Q: The target is an HTH cro/C1-type domain-containing protein from Mycobacteroides, and the binder is an 82-residue minibinder.

Target: MMSAMSTLYSVPNETLSQTVARRIRGLLGEKRISQAKFAKMLETNTASMSRRLSGEYPIDLAEVEKYAAALGVSPMRLLTGRPDGSGPDGPDVRPKGFEPLTF

Starting design: SSESLEELVRRLAREALRAYRAAGVENPNIRDLHRMFRAFLERVRRAGIDDPELQAIVERTFDLFVEVTLVFAEEQREAERQ

Predicted starting complex, target first:
């Protein structure tokens, strides 16, 4: 039996930032793009990119959006692991469509 | 009146997100997203919900947190352009 809390976000050995970095590194490997080339594509230096992709330095959400665009994936895929295109009738929770959170 | 489990969980999520946004976090990073979601999970834990659907609802709610946080980040970038 699996507890709801152990499934919900108890990541015992990896932070979300490390998970996102790992997903980006996986995509770079699939596309055969080096970290140095990726840094150049994003107009940043290789050392800064390396620190983020190692998971040691936090990635801000603007960077996630830029990385996703450069890799041809959605920011949702990087942040959630959910495959692109799942649920093509997206809910109103998309950036501007989530009605109650305009508070 | 009575609200569905999904409506209750979403309400708890909105409360957590509203509280976190009110704290004034600028340029949120993945750690900030993590903190917001953990605060939501604690609210769910304290509510004492014992329902087999809870896990799936919470997983969908994480997607909501991600989307809303991306909206917050975009709003901040737009404000900085003025």
């Amino acid at each position: 039996m699996m507890s709801a809390m152990s499934t919900l976000y108890s990541v015992p050995n990896e932070t979300l930032s490390q998970t996102v970095a790992r997903r980006i590194r996986g995509l770079l490997g699939e596309k055969r793009i080096s970290q140095a080339k990726f840094a150049k594509m994003l107009e940043t230096n290789t050392a800064s990119m390396s620190r983020r992709l190692s998971g040691e330095y936090p990635i801000d959400l603007a960077e996630v959006e830029k990385y996703a665009a450069a890799l041809g994936v959605s920011p949702m895929r990087l942040l959630t692991g959910r495959p692109d295109g799942s649920g093509p009738d997206g809910p109103d929770v998309r950036p501007k469509g989530f009605e109650p959170l305009t508070f | 009146s009575s609200e569905s489990l999904e409506e209750l969980v979403r309400r708890l999520a909105r409360e957590a997100l509203r509280a976190y946004r009110a704290a004034g976090v600028e340029n949120p990073n993945i750690r900030d997203l993590h903190r917001m979601f953990r605060a939501f999970l604690e609210r769910v834990r304290r509510a004492g919900i014992d329902d087999p659907e809870l896990q799936a609802i919470v997983e969908r709610t994480f997607d909501l947190f991600v989307e809303v946080t991306l909206v917050f980040a975009e709003e901040q970038r737009e404000a900085e352009r003025q």

How does this design sit on the target?

A: The structures and binding effects described here, however plausible, are computed rather than measured. Binder I30, in helix 2, nestles among target L16, I59, L61 and L79. In helix 3, binder V66 and L70 cover target M76 and L79, while binder D63 and R77 form salt bridges with target R82 and E65, respectively. Helix 1 leans against target L101 and F103.

Q: With that as the template, what do E59K and E67W do?

A: The mutant ranks lower. In helix 3, binder E59 grazes target R82 and E67 rests against target R94. Removing acids near arginines may be costly, but the mutant has no reliable placement to confirm that.

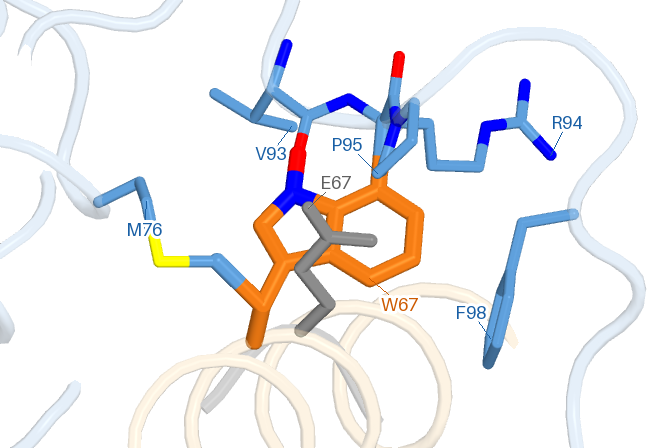
E67W near target M76, R94 and F98, with the old side chain gray, the new one orange and target residues blue. Dashes in these pictures mark polar contacts in a single prediction; the description keeps to bonds found in a majority of the models.

Q: What about I30Y with H34I?

A: Predicted affinity falls. Both helix 2 positions touch target L16 in the template. Tyrosine may be too bulky for the hydrophobic patch around binder I30, though the new pose is uncertain and H34I could contribute.

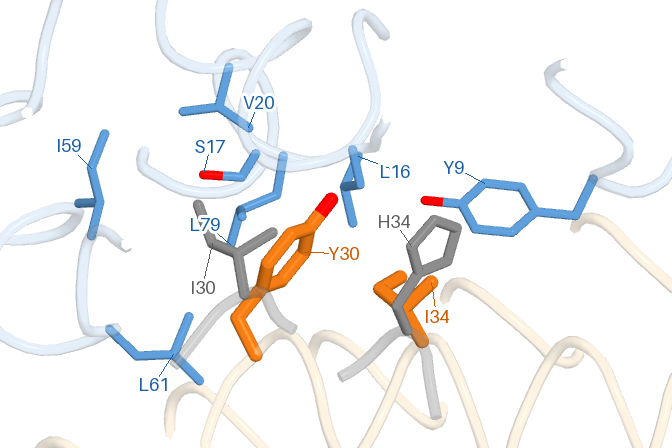
I30Y and H34I overlaid on the earlier pose, near target L16, I59 and L61.

Q: And Q55Y with L70A?

A: This pair underperforms in silico. Binder Q55 meets target T7, and binder L70 covers target P75, M76 and L79. Alanine probably leaves that greasy surface underfilled, but the mutant's contacts cannot be assigned confidently.

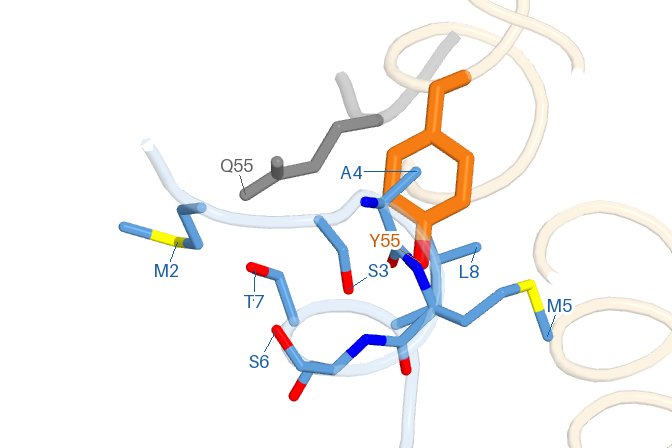
Q55Y overlaid on the earlier pose, beside target M2 through L8.

Q: How do L64I, E67Y and L70G fare?

A: The calculation disfavors them. Binder L64 lies against target F98 and L101, and E67 against target R94. No dependable pose emerges after mutation. Glycine removes the leucine side chain at 70 and may loosen helix 3, although any of the three could be responsible.

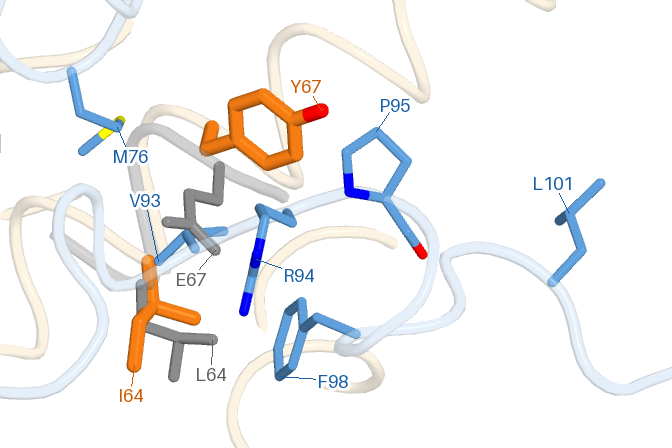
E67Y and L64I near target R94, F98 and L101.

Q: What happens with N29Q, I30V and E74R?

A: Predicted affinity rises sharply, and this mutant becomes the template. Binder Q29, in the loop, keeps the contact with target D60 and adds P58. Binder V30 still touches target L16, I59 and L79, and gains a backbone-to-backbone hydrogen bond with I59, perhaps because a smaller side chain lets the chains approach. Binder R74 forms a salt bridge with target E65, where glutamate had no steady partner. The pose also shifts, and no single mutation can take the credit.

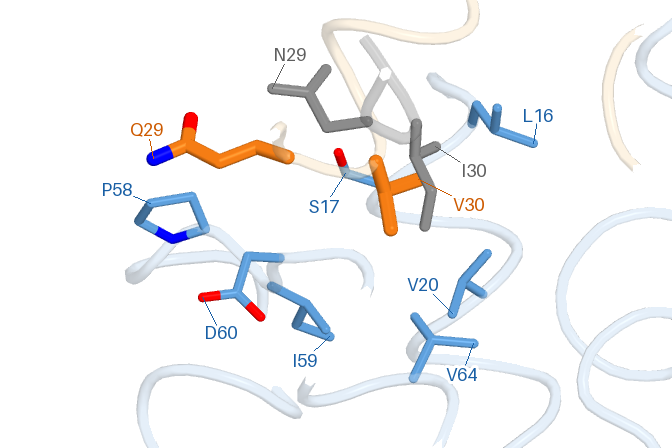
I30V and N29Q near target L16, P58, I59 and D60.

Q: What about V30A, Q55E and E67Q?

A: The mutant ranks far lower. Binder A30 touches only target L61, losing valine's contacts and the backbone bond, which suggests alanine is too small. As the pose moves, binder residue 55 switches its hydrogen bond from target T7 to S3, and residue 67 adds target P95 to M76.

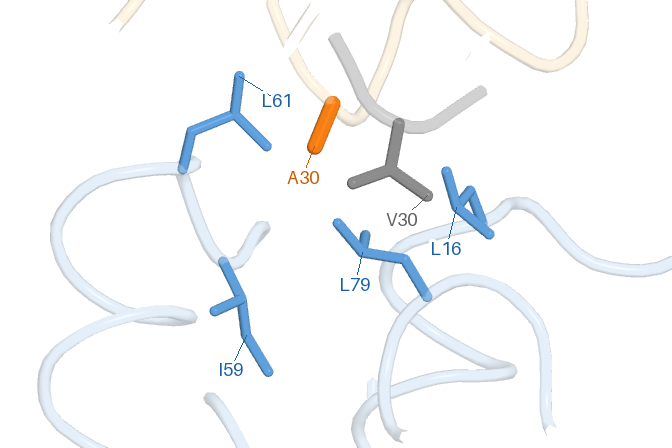
V30A near target L16, I59 and L61, with the old binder overlaid on the new pose.

Q: And F37N with R60F?

A: Predicted affinity is much lower. Binder F37, in helix 2, contacts target M5 and L8, while R60, in helix 3, lies against target F98. Polar asparagine may disrupt hydrophobic packing, but the mutant cannot be placed with confidence.

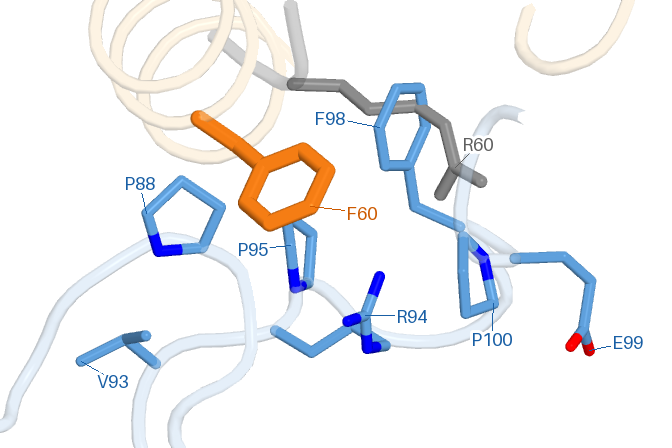
R60F near target R94, P95 and F98.

Q: How do A56Y and F62Y compare?

A: They underperform heavily in silico. In helix 3, binder Y56 gains a contact with target G97, but Y62 only brushes target L16 and L79, whereas phenylalanine sat against target L8 and Y9. The shifted pose also separates binder V30 from target L79, so the added bulk may disturb the wider fit.

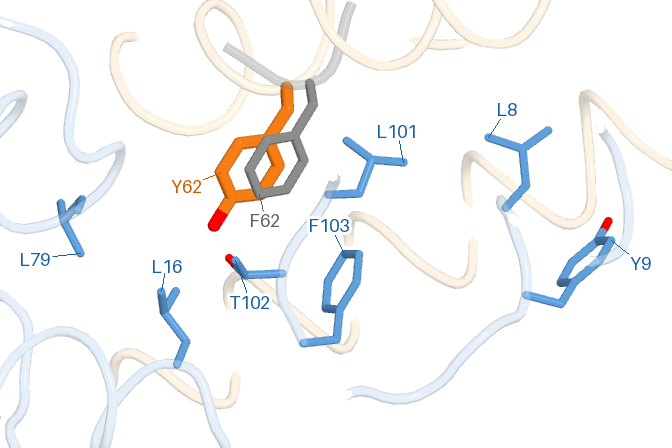
F62Y among target L8, Y9, L16 and L79.

Q: What do D63R and R74E do?

A: They are strongly disfavored by the calculation. In the template, binder D63 pairs with target R82, and binder R74 with target E65. Reversing both charges plausibly turns attraction into repulsion, although the resulting pose is unresolved.

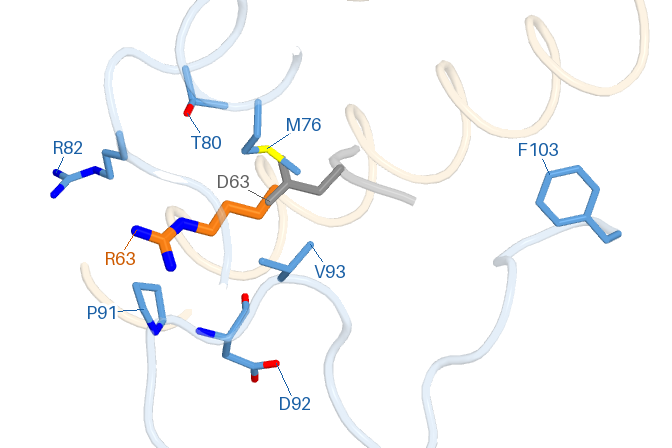
D63R near target M76, T80 and R82.

Q: And L5R with F37Y?

A: Predicted affinity is about the same, and the template stays. Binder residue 5, in helix 1, lets go of target F98, and residue 37 of target M5 and L8. Those contacts may be dispensable, or offset as the pose shifts and binder F62 meets target L16.

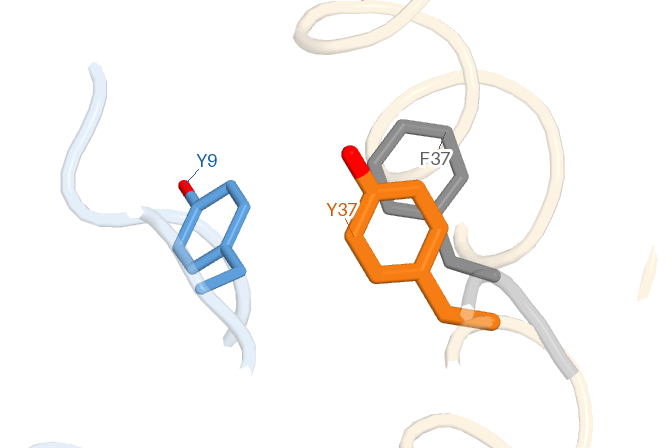
F37Y near target Y9, with the old binder overlaid on the new pose.

Q: What comes of P28I and V58L?

A: This mutant ranks higher and becomes the template. In the loop, binder I28 keeps the backbone hydrogen bond to target L61 and now also nestles against that leucine. Binder L58, in helix 3, loses valine's contacts with target A4 and L8. In the adjusted pose, binder V30 reaches target V20, and binder R31 gains a backbone hydrogen bond to target S17. A closer fit around the loop may explain the gain, but neither mutation is isolated.

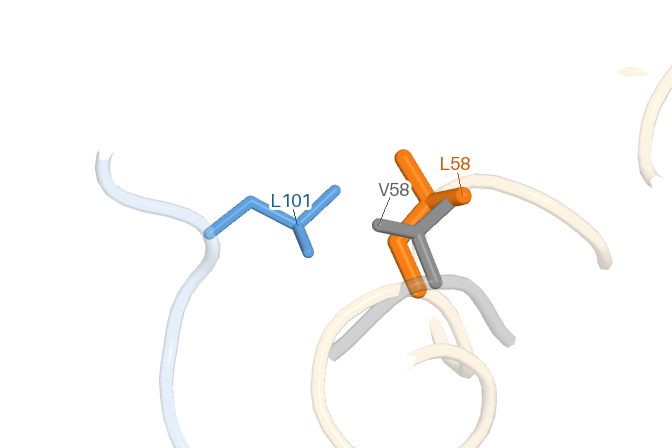
V58L near target L101, with the old binder overlaid on the new pose.

Q: What about I28K with F37E?

A: Predicted affinity falls steeply, and no trustworthy pose remains. Lysine is probably a poorer partner than isoleucine for target L61. Binder F37 has no steady target contact in this template, so any harm from glutamate might arise within the binder itself.

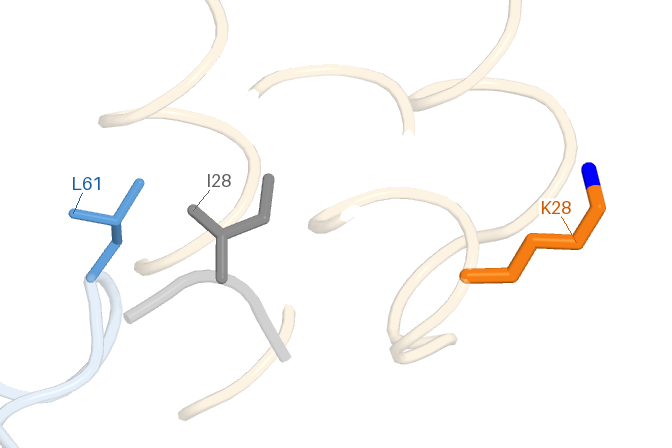
I28K overlaid on the earlier pose, beside target L61.

Q: How do R38E and L70W fare?

A: They rank much lower. Binder residue 38, in helix 2, loses its contact with target Y9. Binder W70 touches the same residues as leucine, but the pose shifts and binder V30 leaves target L79. The large ring may act as a wedge.

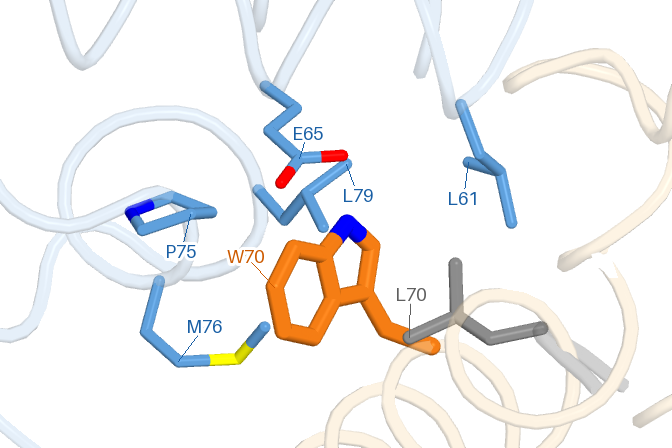
L70W against target L61, E65, P75, M76 and L79.

Q: And R38K, T69V and R74L?

A: The mutant underperforms in silico. Binder K38 loses target Y9, while residue 69 skims target L61 either way. Binder L74 cannot keep the salt bridge to target E65, a likely part of the cost.

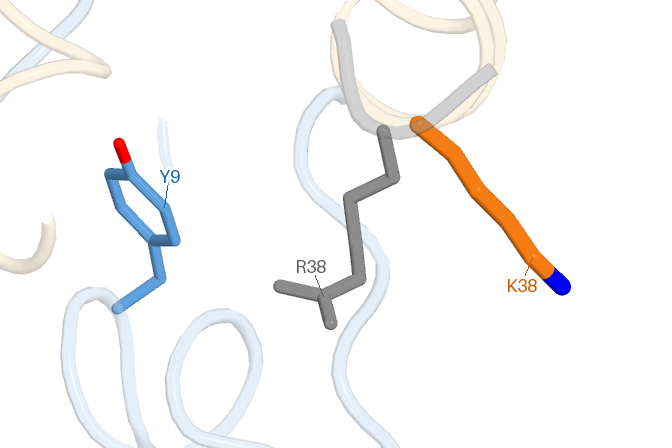
R38K near target Y9.

Q: What happens with V30L and F62T?

A: Predicted affinity is far lower. Binder L30 spreads onto target S17, L61 and V64 but loses the backbone bond to I59, and binder R31 loses its bond to target S17. Binder residue 62 moves from target L16 to L8 and Y9. Leucine may hold the backbones apart, so broader contact need not mean a better fit.

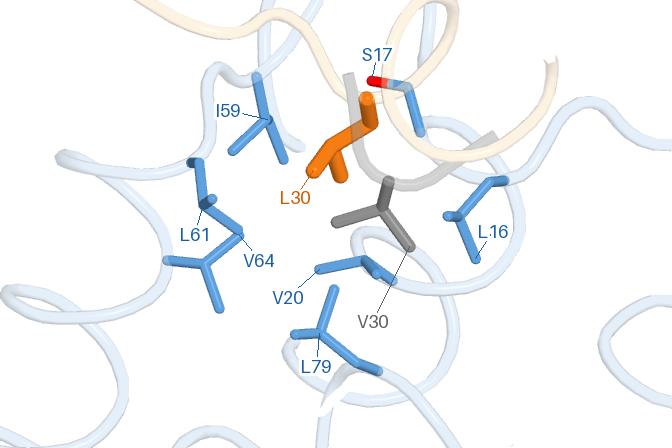
V30L among target L16, S17, I59, L61 and V64.

Q: What do R35A and A47E do?

A: This mutant outperforms the template in silico and replaces it. Neither helix 2 position has a steady target contact, before or after. The pose shifts, settling binder F62 against target L16 and taking binder L70 off target L61, but the contacts do not explain the gain.

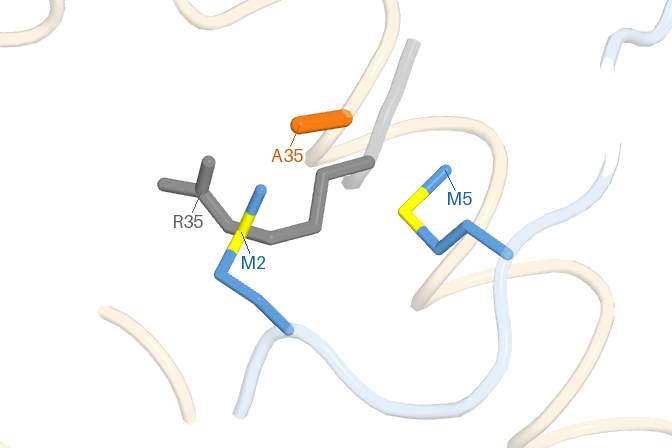
R35A shown with target M2 and M5.

Q: Which design is best overall?

A: That last mutant, which ranks far higher than the start. It carries P28I, N29Q, I30V, R35A, A47E, V58L and E74R, and its interface is confidently predicted.

Final design: SSESLEELVRRLAREALRAYRAAGVENIQVRDLHAMFRAFLERVRREGIDDPELQAILERTFDLFVEVTLVFAREQREAERQ

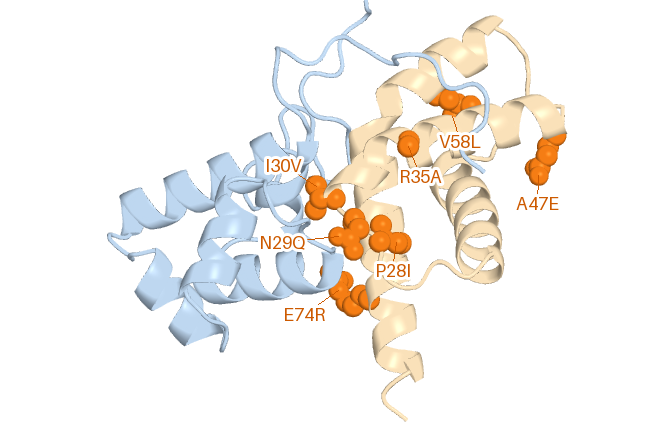
The whole final complex, with the target pale blue, the binder pale orange and side chains that differ from the start as orange spheres.

Q: So what does this target want from a binder?

A: The predictions favor two anchoring regions. One spans binder positions 28 to 31, with backbone hydrogen bonds to target L61, I59 and S17. It suits a hydrophobic isoleucine at 28, glutamine at 29 against target P58 and D60, and a compact valine at 30 among target L16, V20, I59 and L79.

The other is helix 3. Binder F62 meets target L16, aliphatic V66 and L70 cover target M76 and L79, and D63 rests against target T80. Positive side chains, binder R74 and R77, pair with target E65.

The calculation disfavors mutants with a residue larger or smaller than valine at 30, a tiny or very bulky one at 70, lysine at 28, asparagine or glutamate at 37, tyrosine or threonine at 62, arginine at 63, or loss of the positive charge at 74. Every mutation comes with others, so these preferences remain inferences.